# A minibinder on the strands of sporulation protein YqfC

The target was sporulation protein YqfC from Eubacteriales, possibly a single domain of it: MKKNKTKNILIKSIKKGLTEGIELPNEIVLNIPLITIIGKNKIVIENFKNIVQYSNENIKVNTSCGIFEIVGKSLFLKELNKNKILIKGILKQFEFM

The starting design was a minibinder of 63 residues: DYSNMTLEPIEPKSEEHRKELIEEAERAIKYLEELASKSTDPEDIEFLRAFALALTKNKERLQ

Predicted complex (target, then binder):
């Protein structure tokens, strides 16, 4: 059995789960942030804990997976409630810290 | 419970940058208070007001 075939099957399963709304135990689904990046100008973060830093150039969001950092220009919040943040602007870089 | 929400302070690079940070905070606070006033969900209102308060505290530190 080739190593690359097994790795490709795992990657395909992960992508399918993310695309089709994988059925996970409720406690895992409720803890995991869902981060959606659309083009270069929109990020949606769902199931976050709180906001740690906010400016037009840098936004940091605390999640169960760590602090997610967004670096850009002219960043602003388009929609916001306790469950969802929609950020728009010029996206340069993003990562978990 | 959002009562402990804090935001990391941003160190201004210049006097002009400090003024920009203050103006940005003022716009964001106004927007968050508007969202809170339109919401019917008590937990959303608590979150939005805690965020606005944290921005207010950081704005005051810049002044």
């Amino acid at each position: 059995m080739k190593k690359n075939k097994t790795k490709n099957i795992l990657i395909k399963s992960i992508k399918k789960g993310l695309t089709e709304g994988i059925e996970l135990p409720n406690e895992i689904v409720l803890n995991i942030p869902l981060i959606t990046i659309i083009g270069k100008n929109k990020i949606v973060i769902e199931n976050f804990k709180n906001i740690v830093q906010y400016s037009n150039e840098n936004i940091k969001v605390n999640t169960s997976c760590g602090i997610f950092e967004i670096v850009g220009k002219s960043l602003f919040l388009k929609e916001l409630n306790k469950n969802k943040i929609l950020i728009k602007g010029i996206l340069k870089q993003f990562e978990f810290m | 419970d959002y009562s402990n929400m804090t935001l990391e302070p941003i160190e201004p690079k210049s006097e002009e940058h400090r003024k920009e940070l203050i103006e940005e905070a003022e716009r964001a606070i106004k927007y968050l208070e508007e969202l809170a006033s339109k919401s019917t969900d008590p937990e959303d209102i608590e979150f939005l007001r805690a965020f606005a308060l944290a921005l207010t505290k950081n704005k005051e530190r810049l002044q």

The site lay mostly on target strands, spanning I51 to S55 and L77 to N81, with adjoining loops. It offered nonpolar surface at F48, I51, Y54, L77 and L80, and polar groups at N56, E57, K60 and K82. The binder met it with two helices and an N-terminal loop.

All structures and binding outcomes described here were computed, and none was measured in a laboratory. Each design was made from the baseline, meaning the best design so far, and its substitutions were carried forward only if it became the new baseline.

## The helices and the N-terminal loop

The first design carried Y31D in helix 1, where the tyrosine had donated a hydrogen bond to the backbone of target K78. Computationally, it bound far less favorably than the baseline. The aspartate made no lasting contact, although binder L55 now reached target Y54. A short, charged side chain was probably a poor replacement for a ring that could span the gap to the strand.

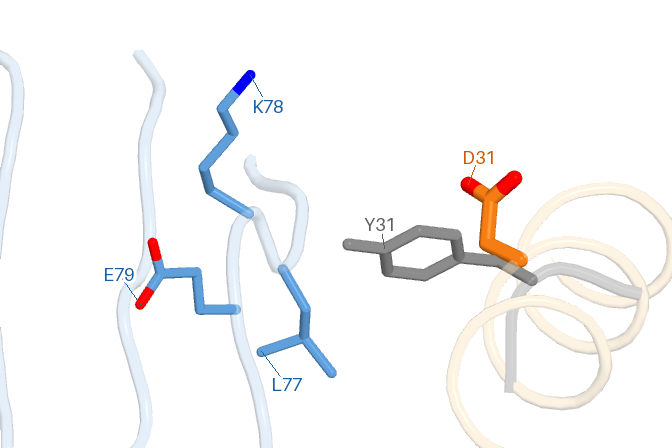
Y31D near target L77, K78 and E79, with the old side chain gray, the new one orange and target residues blue. The close-ups each come from a single predicted structure, whose polar contacts are dashed; only those that persist from model to model count as bonds in the text.

L48Y and F51Q together altered helix 2, where L48 had rested on target L80 and F51 among target I51, Y54, L77 and L80. Their predicted effect on binding was severely detrimental. The binder could no longer be placed reliably. A polar amide in a hydrophobic patch was a plausible cause, but this design alone could not separate the substitutions.

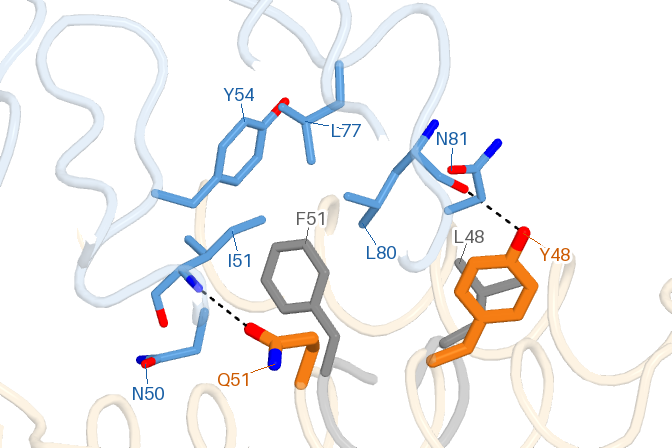
F51Q and L48Y beside target I51, Y54, L77, L80 and N81.

E8I replaced a loop glutamate that had formed a backbone hydrogen bond with target V52, lain against Q53 and made a salt bridge with K60. Introducing it gave tighter predicted binding, and this design became the baseline. The isoleucine kept the V52 and Q53 contacts without the salt bridge. Its preference for an extended backbone may have helped the loop pair with the target strand.

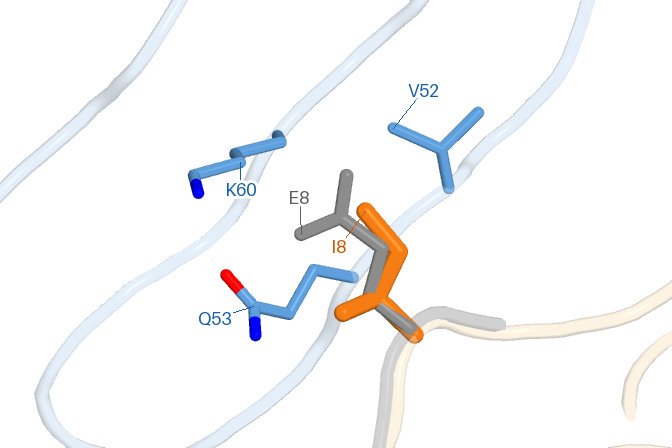
E8I beside target V52, Q53 and K60.

F51Y added a hydroxyl to the binder ring seated among target I51, Y54, L77 and L80. The modelled interaction suffered greatly, and no dependable bound arrangement emerged. The patch probably lacked either room for the hydroxyl or a partner to repay its loss of water.

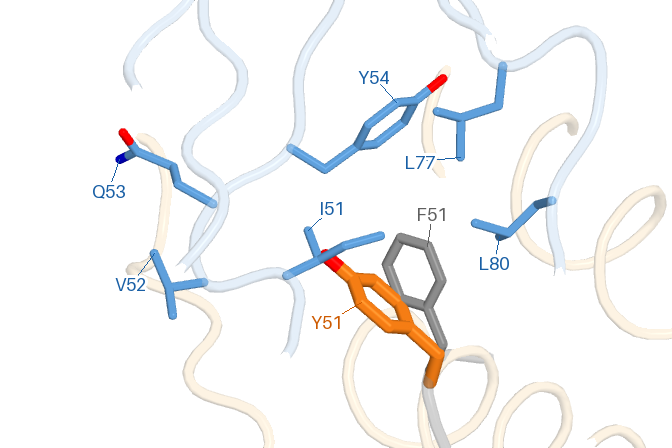
F51Y laid onto the earlier design's pose, near target I51, Y54, L77 and L80.

E20H and E24S were paired in helix 1. E20 had made no consistent contact, whereas E24 had hydrogen bonded to both the backbone and side chain of target N56. The pair made the binder much worse at binding in the prediction. S24 still touched N56 and H20 grazed it, but the hydrogen bonds were gone, a loss that may have contributed.

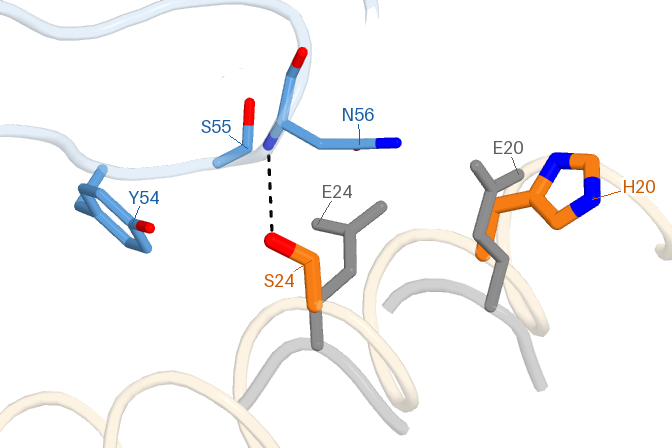
E24S and E20H near target Y54, S55 and N56.

F47N removed a helix 2 ring that had lain against target F48, L80, N81 and K82. Were it adopted, the target would be expected to be held far more weakly. The bound position became uncertain, presumably because a small amide could not cover the same nonpolar surface.

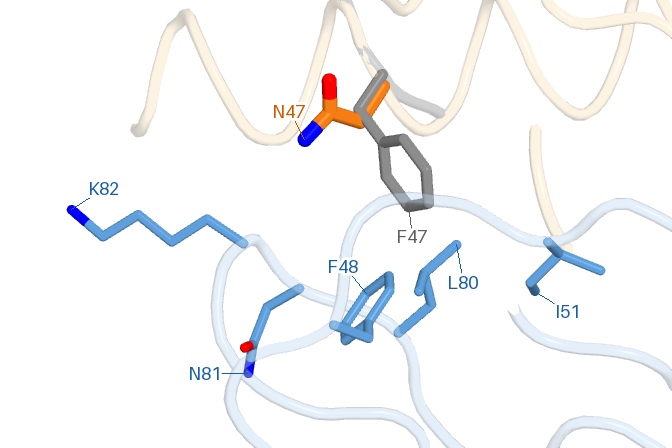
F47N near target F48, L80, N81 and K82.

P9F changed a loop proline that had only brushed target Q53. In the computation, this design compared very unfavorably with the baseline. The phenylalanine found no stable partner, binder I10 lost target S55, and binder D41 lost its salt bridge to target K82. The proline may have served mainly to shape the loop and position its neighbors.

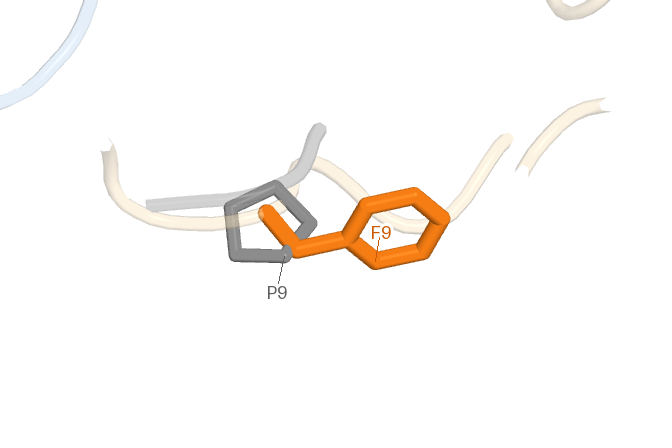
P9F, with no target residue close enough to be drawn.

## The surface around target L80

F47G deleted the binder side chain that had covered target F48, L80, N81 and K82. The effect on computed binding was strongly detrimental, and the complex had no well-defined geometry. As with asparagine, loss of the ring was the likely cause, and glycine may also have loosened the helix.

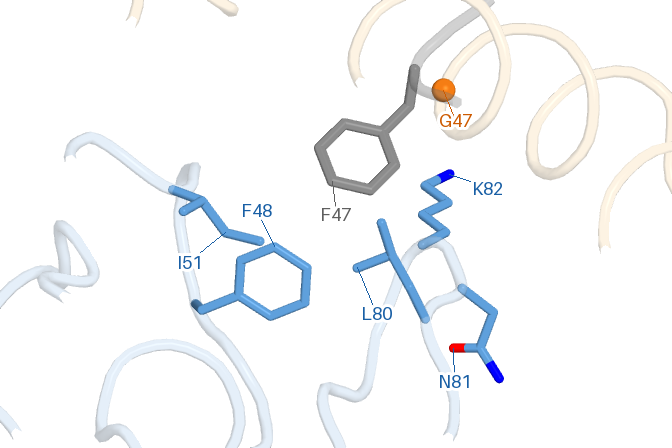
F47G near target F48, L80, N81 and K82.

The next design combined H17Y, L35W and F51Y. H17 had skimmed target E57 and L35 target L80, while F51 had occupied the hydrophobic patch. With these introduced, predicted binding was much looser, and the new contacts could not be assigned. F51Y had been damaging alone, so little could be learned about its companions.

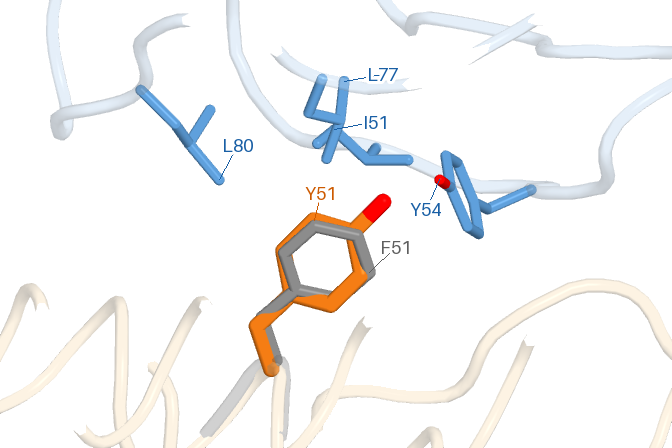
F51Y laid onto the earlier design's pose, among target I51, Y54, L77 and L80.

I10V, K13R and F47Y were all chemically conservative. I10 had touched target Q53 and S55, K13 had paired with target E57, and F47 had met target F48 and L80 through K82. The predicted interaction suffered badly, leaving no trustworthy placement. Burying a hydroxyl at binder position 47 may have been costly, although the loop changes could not be excluded.

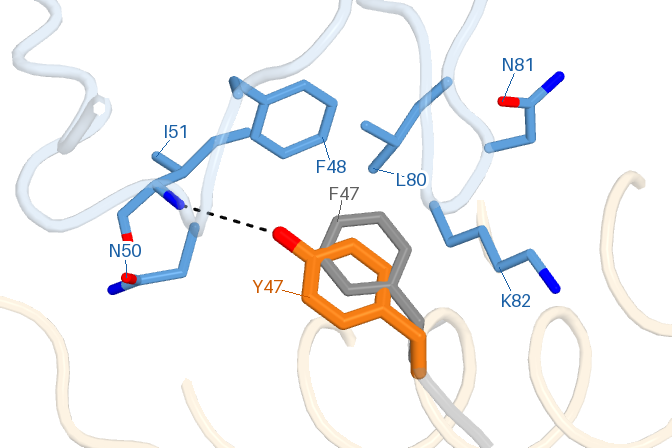
F47Y near target F48, N50, L80, N81 and K82.

L7K, L48I and F51W changed the binder's nonpolar contacts: L7 with target I51 and V52, L48 with target L80, and F51 with the patch. Together they made modelled binding far worse, and the binder's position was unresolved. A charge on nonpolar surface, a beta-branched residue in a helix and an oversized ring were all possible causes.

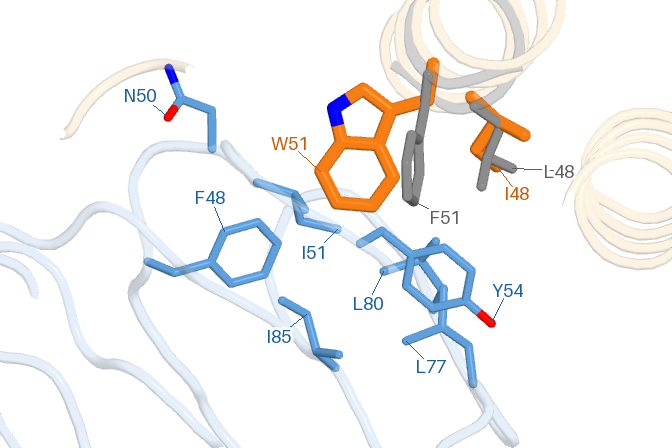
F51W and L48I laid onto the earlier design's pose, near target I51, Y54, L77 and L80.

R27H and L35F, at positions in faint contact with target N56 and L80 respectively, accompanied D44E, whose aspartate had hydrogen bonded to the backbone of target K82. With this set in place, the target was predicted to be held much more weakly. No reliable complex remained to explain why, though the longer acid might have misplaced that bond.

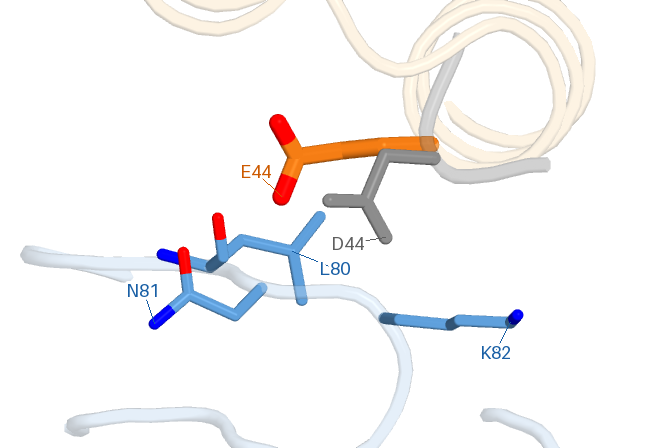
D44E beside target L80, N81 and K82.

I8E restored the original loop residue and was joined by L48Y. I8 had paired with the backbone of target V52 and leaned on Q53, and L48 had touched target L80. Computationally, the design bound more favorably than the baseline and replaced it. E8 regained the salt bridge to target K60, binder L7 reached target Q53, and Y48 lay against target L80 and N81 while hydrogen bonding to the L80 backbone.

This design differed from the start only by L48Y, so the gain over the start belonged to the tyrosine, probably because it added a hydrogen bond while preserving nonpolar contact. It also differed from the earlier L48Y and F51Q design only at position 51, which identified F51Q as the damaging member of that pair.

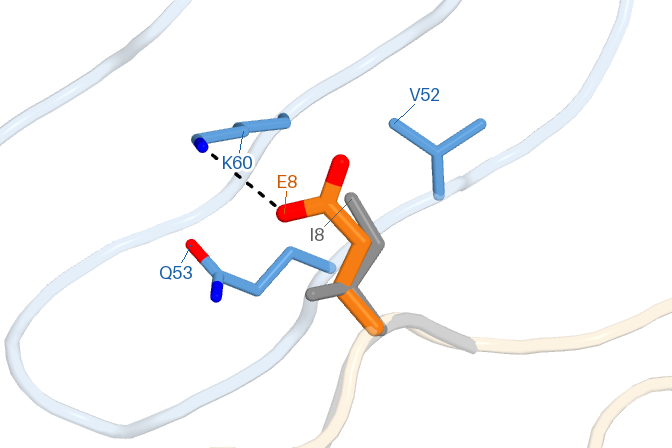
I8E beside target V52, Q53 and K60.

## The polar contacts at target N56 and K82

P9G, E24M and F51Q came together. P9 had lightly touched target Q53, E24 had hydrogen bonded to target N56, and F51 had filled the patch. The predicted effect was highly detrimental, with no credible bound structure. F51Q could have sufficed, although a more flexible loop and the loss of the carboxylate may have added to the cost.

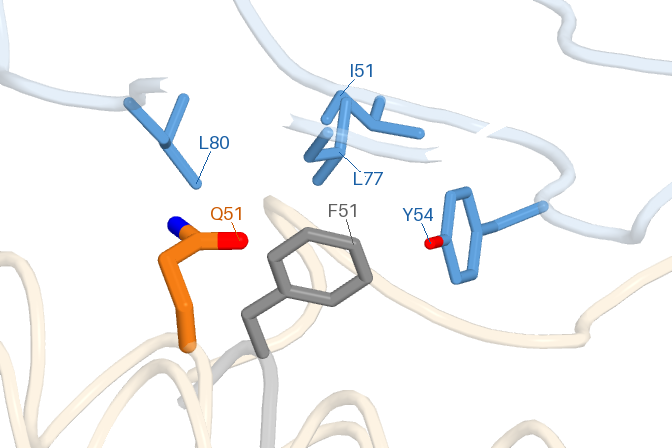
F51Q among target I51, Y54, L77 and L80.

E24T shortened the same partner of target N56, while A28F enlarged an alanine that had sat against target Y54. Introducing both gave much looser computed binding. T24 touched target S55 instead of N56, and F28 reached target Y54, L77 and L80, but binder M5 lost target I51 and binder E8 lost target Q53. The added nonpolar contact apparently did not repay the missing hydrogen bonds, or the ring itself displaced the binder.

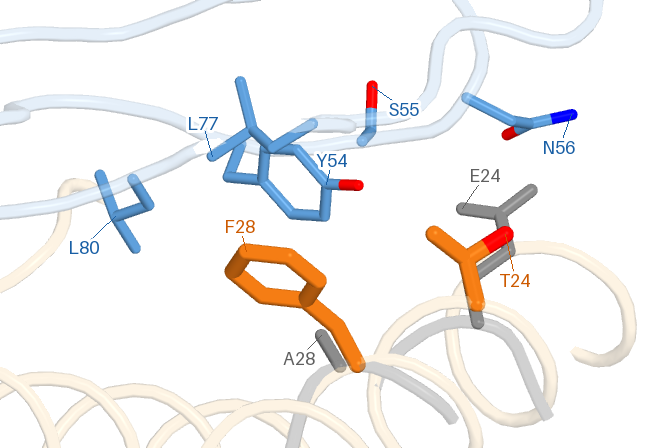
E24T and A28F near target Y54, S55, N56, L77 and L80.

Another design carried L35I, D44S and L55K. The leucines had made glancing contact with target L80 and Y54 respectively, while D44 had touched target N81 and held K82 by a backbone hydrogen bond and a salt bridge. The modelled interaction suffered heavily, and its geometry was uncertain. Serine may have been too short, or lysine unwelcome beside the hydrophobic patch.

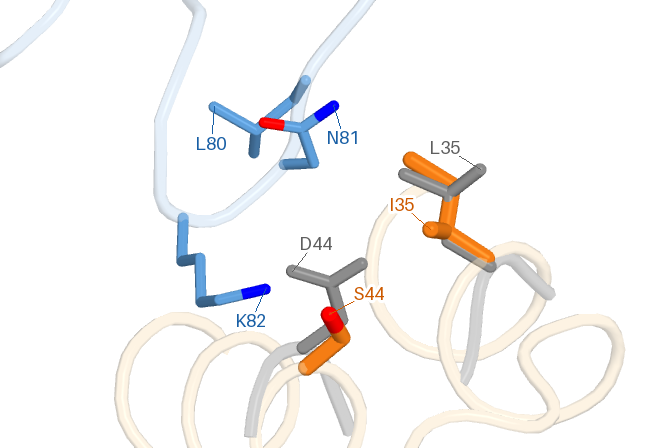
D44S and L35I laid onto the earlier design's pose, near target L80, N81 and K82.

D44S appeared again with I10N and A28L. D44 had engaged target N81 and K82, I10 target Q53 and S55, and A28 target Y54. The combination made predicted binding much worse. N10 hydrogen bonded to the backbone of target Y54 and L28 met target Y54 and L77, but S44 scarcely reached K82. Binder M5 also lost target I51, and binder D41 its salt bridge to K82. A weaker grip on K82 and crowding at position 28 were both plausible reasons.

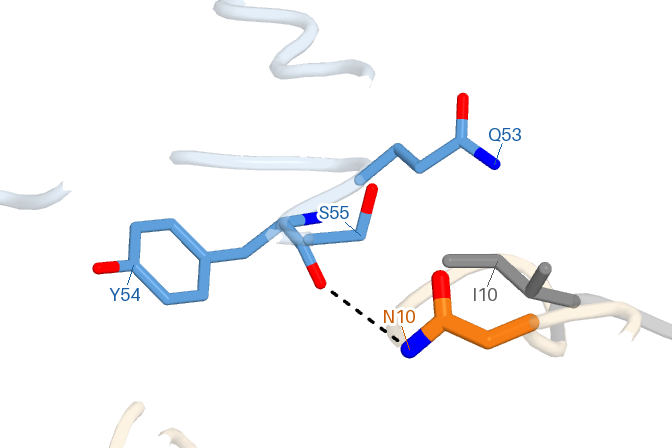
I10N beside target Q53, Y54 and S55.

H17R, Y31W and D44N were then combined. H17 had grazed target E57, Y31 had bonded to the backbone of target K78, and D44 had held target N81 and K82. With them, the target was predicted to be held more tightly, and the design became the baseline.

R17 formed a salt bridge with target E57 and a hydrogen bond with N56, to which binder E20 now also bonded. W31 spread across target L77, K78, E79 and L80. N44 kept the N81 contact and the bond to the K82 backbone without the salt bridge, while binder A28 lost target Y54. The reach of arginine and the breadth of tryptophan may both have helped, but no substitution could be credited alone.

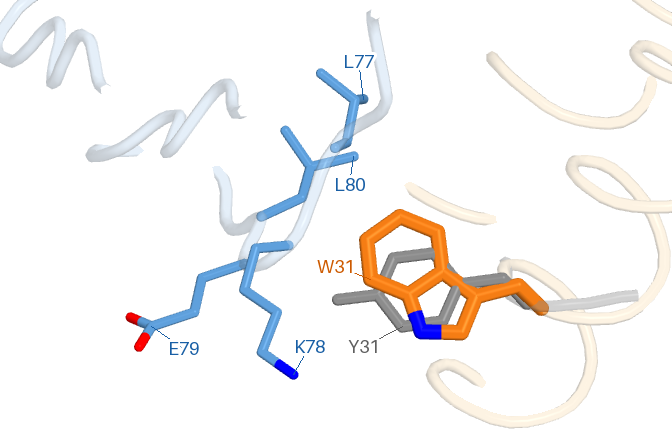
Y31W beside target L77, K78, E79 and L80.

L21D, N44I and F47Y altered both helices. L21 had brushed target S55, N44 had touched target N81 and bonded to the K82 backbone, and F47 had covered target F48 and L80 through K82. Computationally, this design bound far less favorably than the baseline, and it could not be positioned with confidence. Isoleucine had no side-chain group for the hydrogen bond, and tyrosine at position 47 was again suspect, though neither was tested alone.

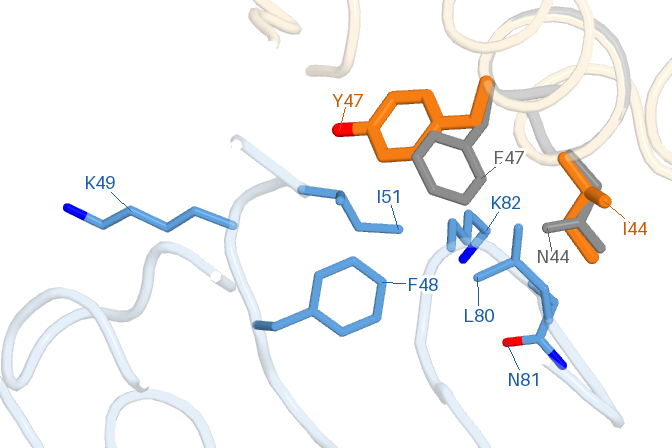
F47Y and N44I laid onto the earlier design's pose, near target F48, L80, N81 and K82.

## The whole interface

The best design carried H17R, Y31W, D44N and L48Y: DYSNMTLEPIEPKSEERRKELIEEAERAIKWLEELASKSTDPENIEFYRAFALALTKNKERLQ

It was predicted to bind far better than the start, and its interface was modelled with confidence.

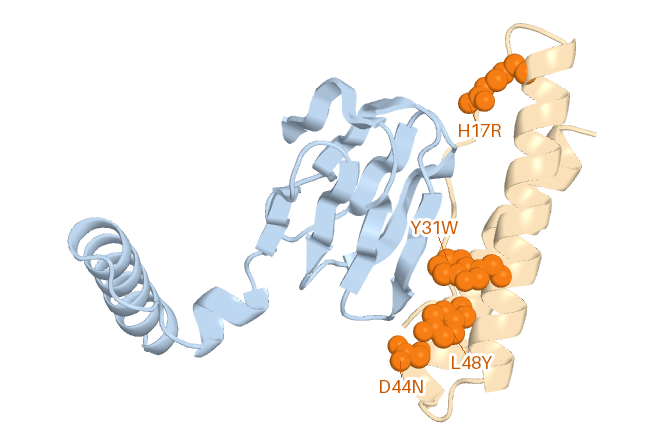
The final complex, with the target pale blue, the binder pale orange and side chains that differ from the start as orange spheres.

The predictions favored an aromatic center around target L80. Binder F51 suited the patch of target I51, Y54, L77 and L80, and binder F47 the neighboring surface toward target F48 and K82. Tyrosine at binder position 48 combined ring contact with a bond to the target backbone, and position 31 was best served by a large aromatic residue.

Around that center, they favored polar side chains able to reach their partners: binder R17, E20 and E24 at target N56 and E57, and binder E43 with asparagine or aspartate at position 44 beside target K82. The binder loop supplied nonpolar M5, L7 and I10, a proline at position 9, and backbone pairing with target V52 at position 8, where the salt bridge was dispensable.

The predictions disfavored glutamine or even tyrosine at binder position 51, loss of the ring at 47, aspartate at 31 and phenylalanine at 9. Shorter residues at 24, bulkier ones at 28, serine at 44 and tyrosine at 47 also seemed worth avoiding, although that evidence came only from combined substitutions.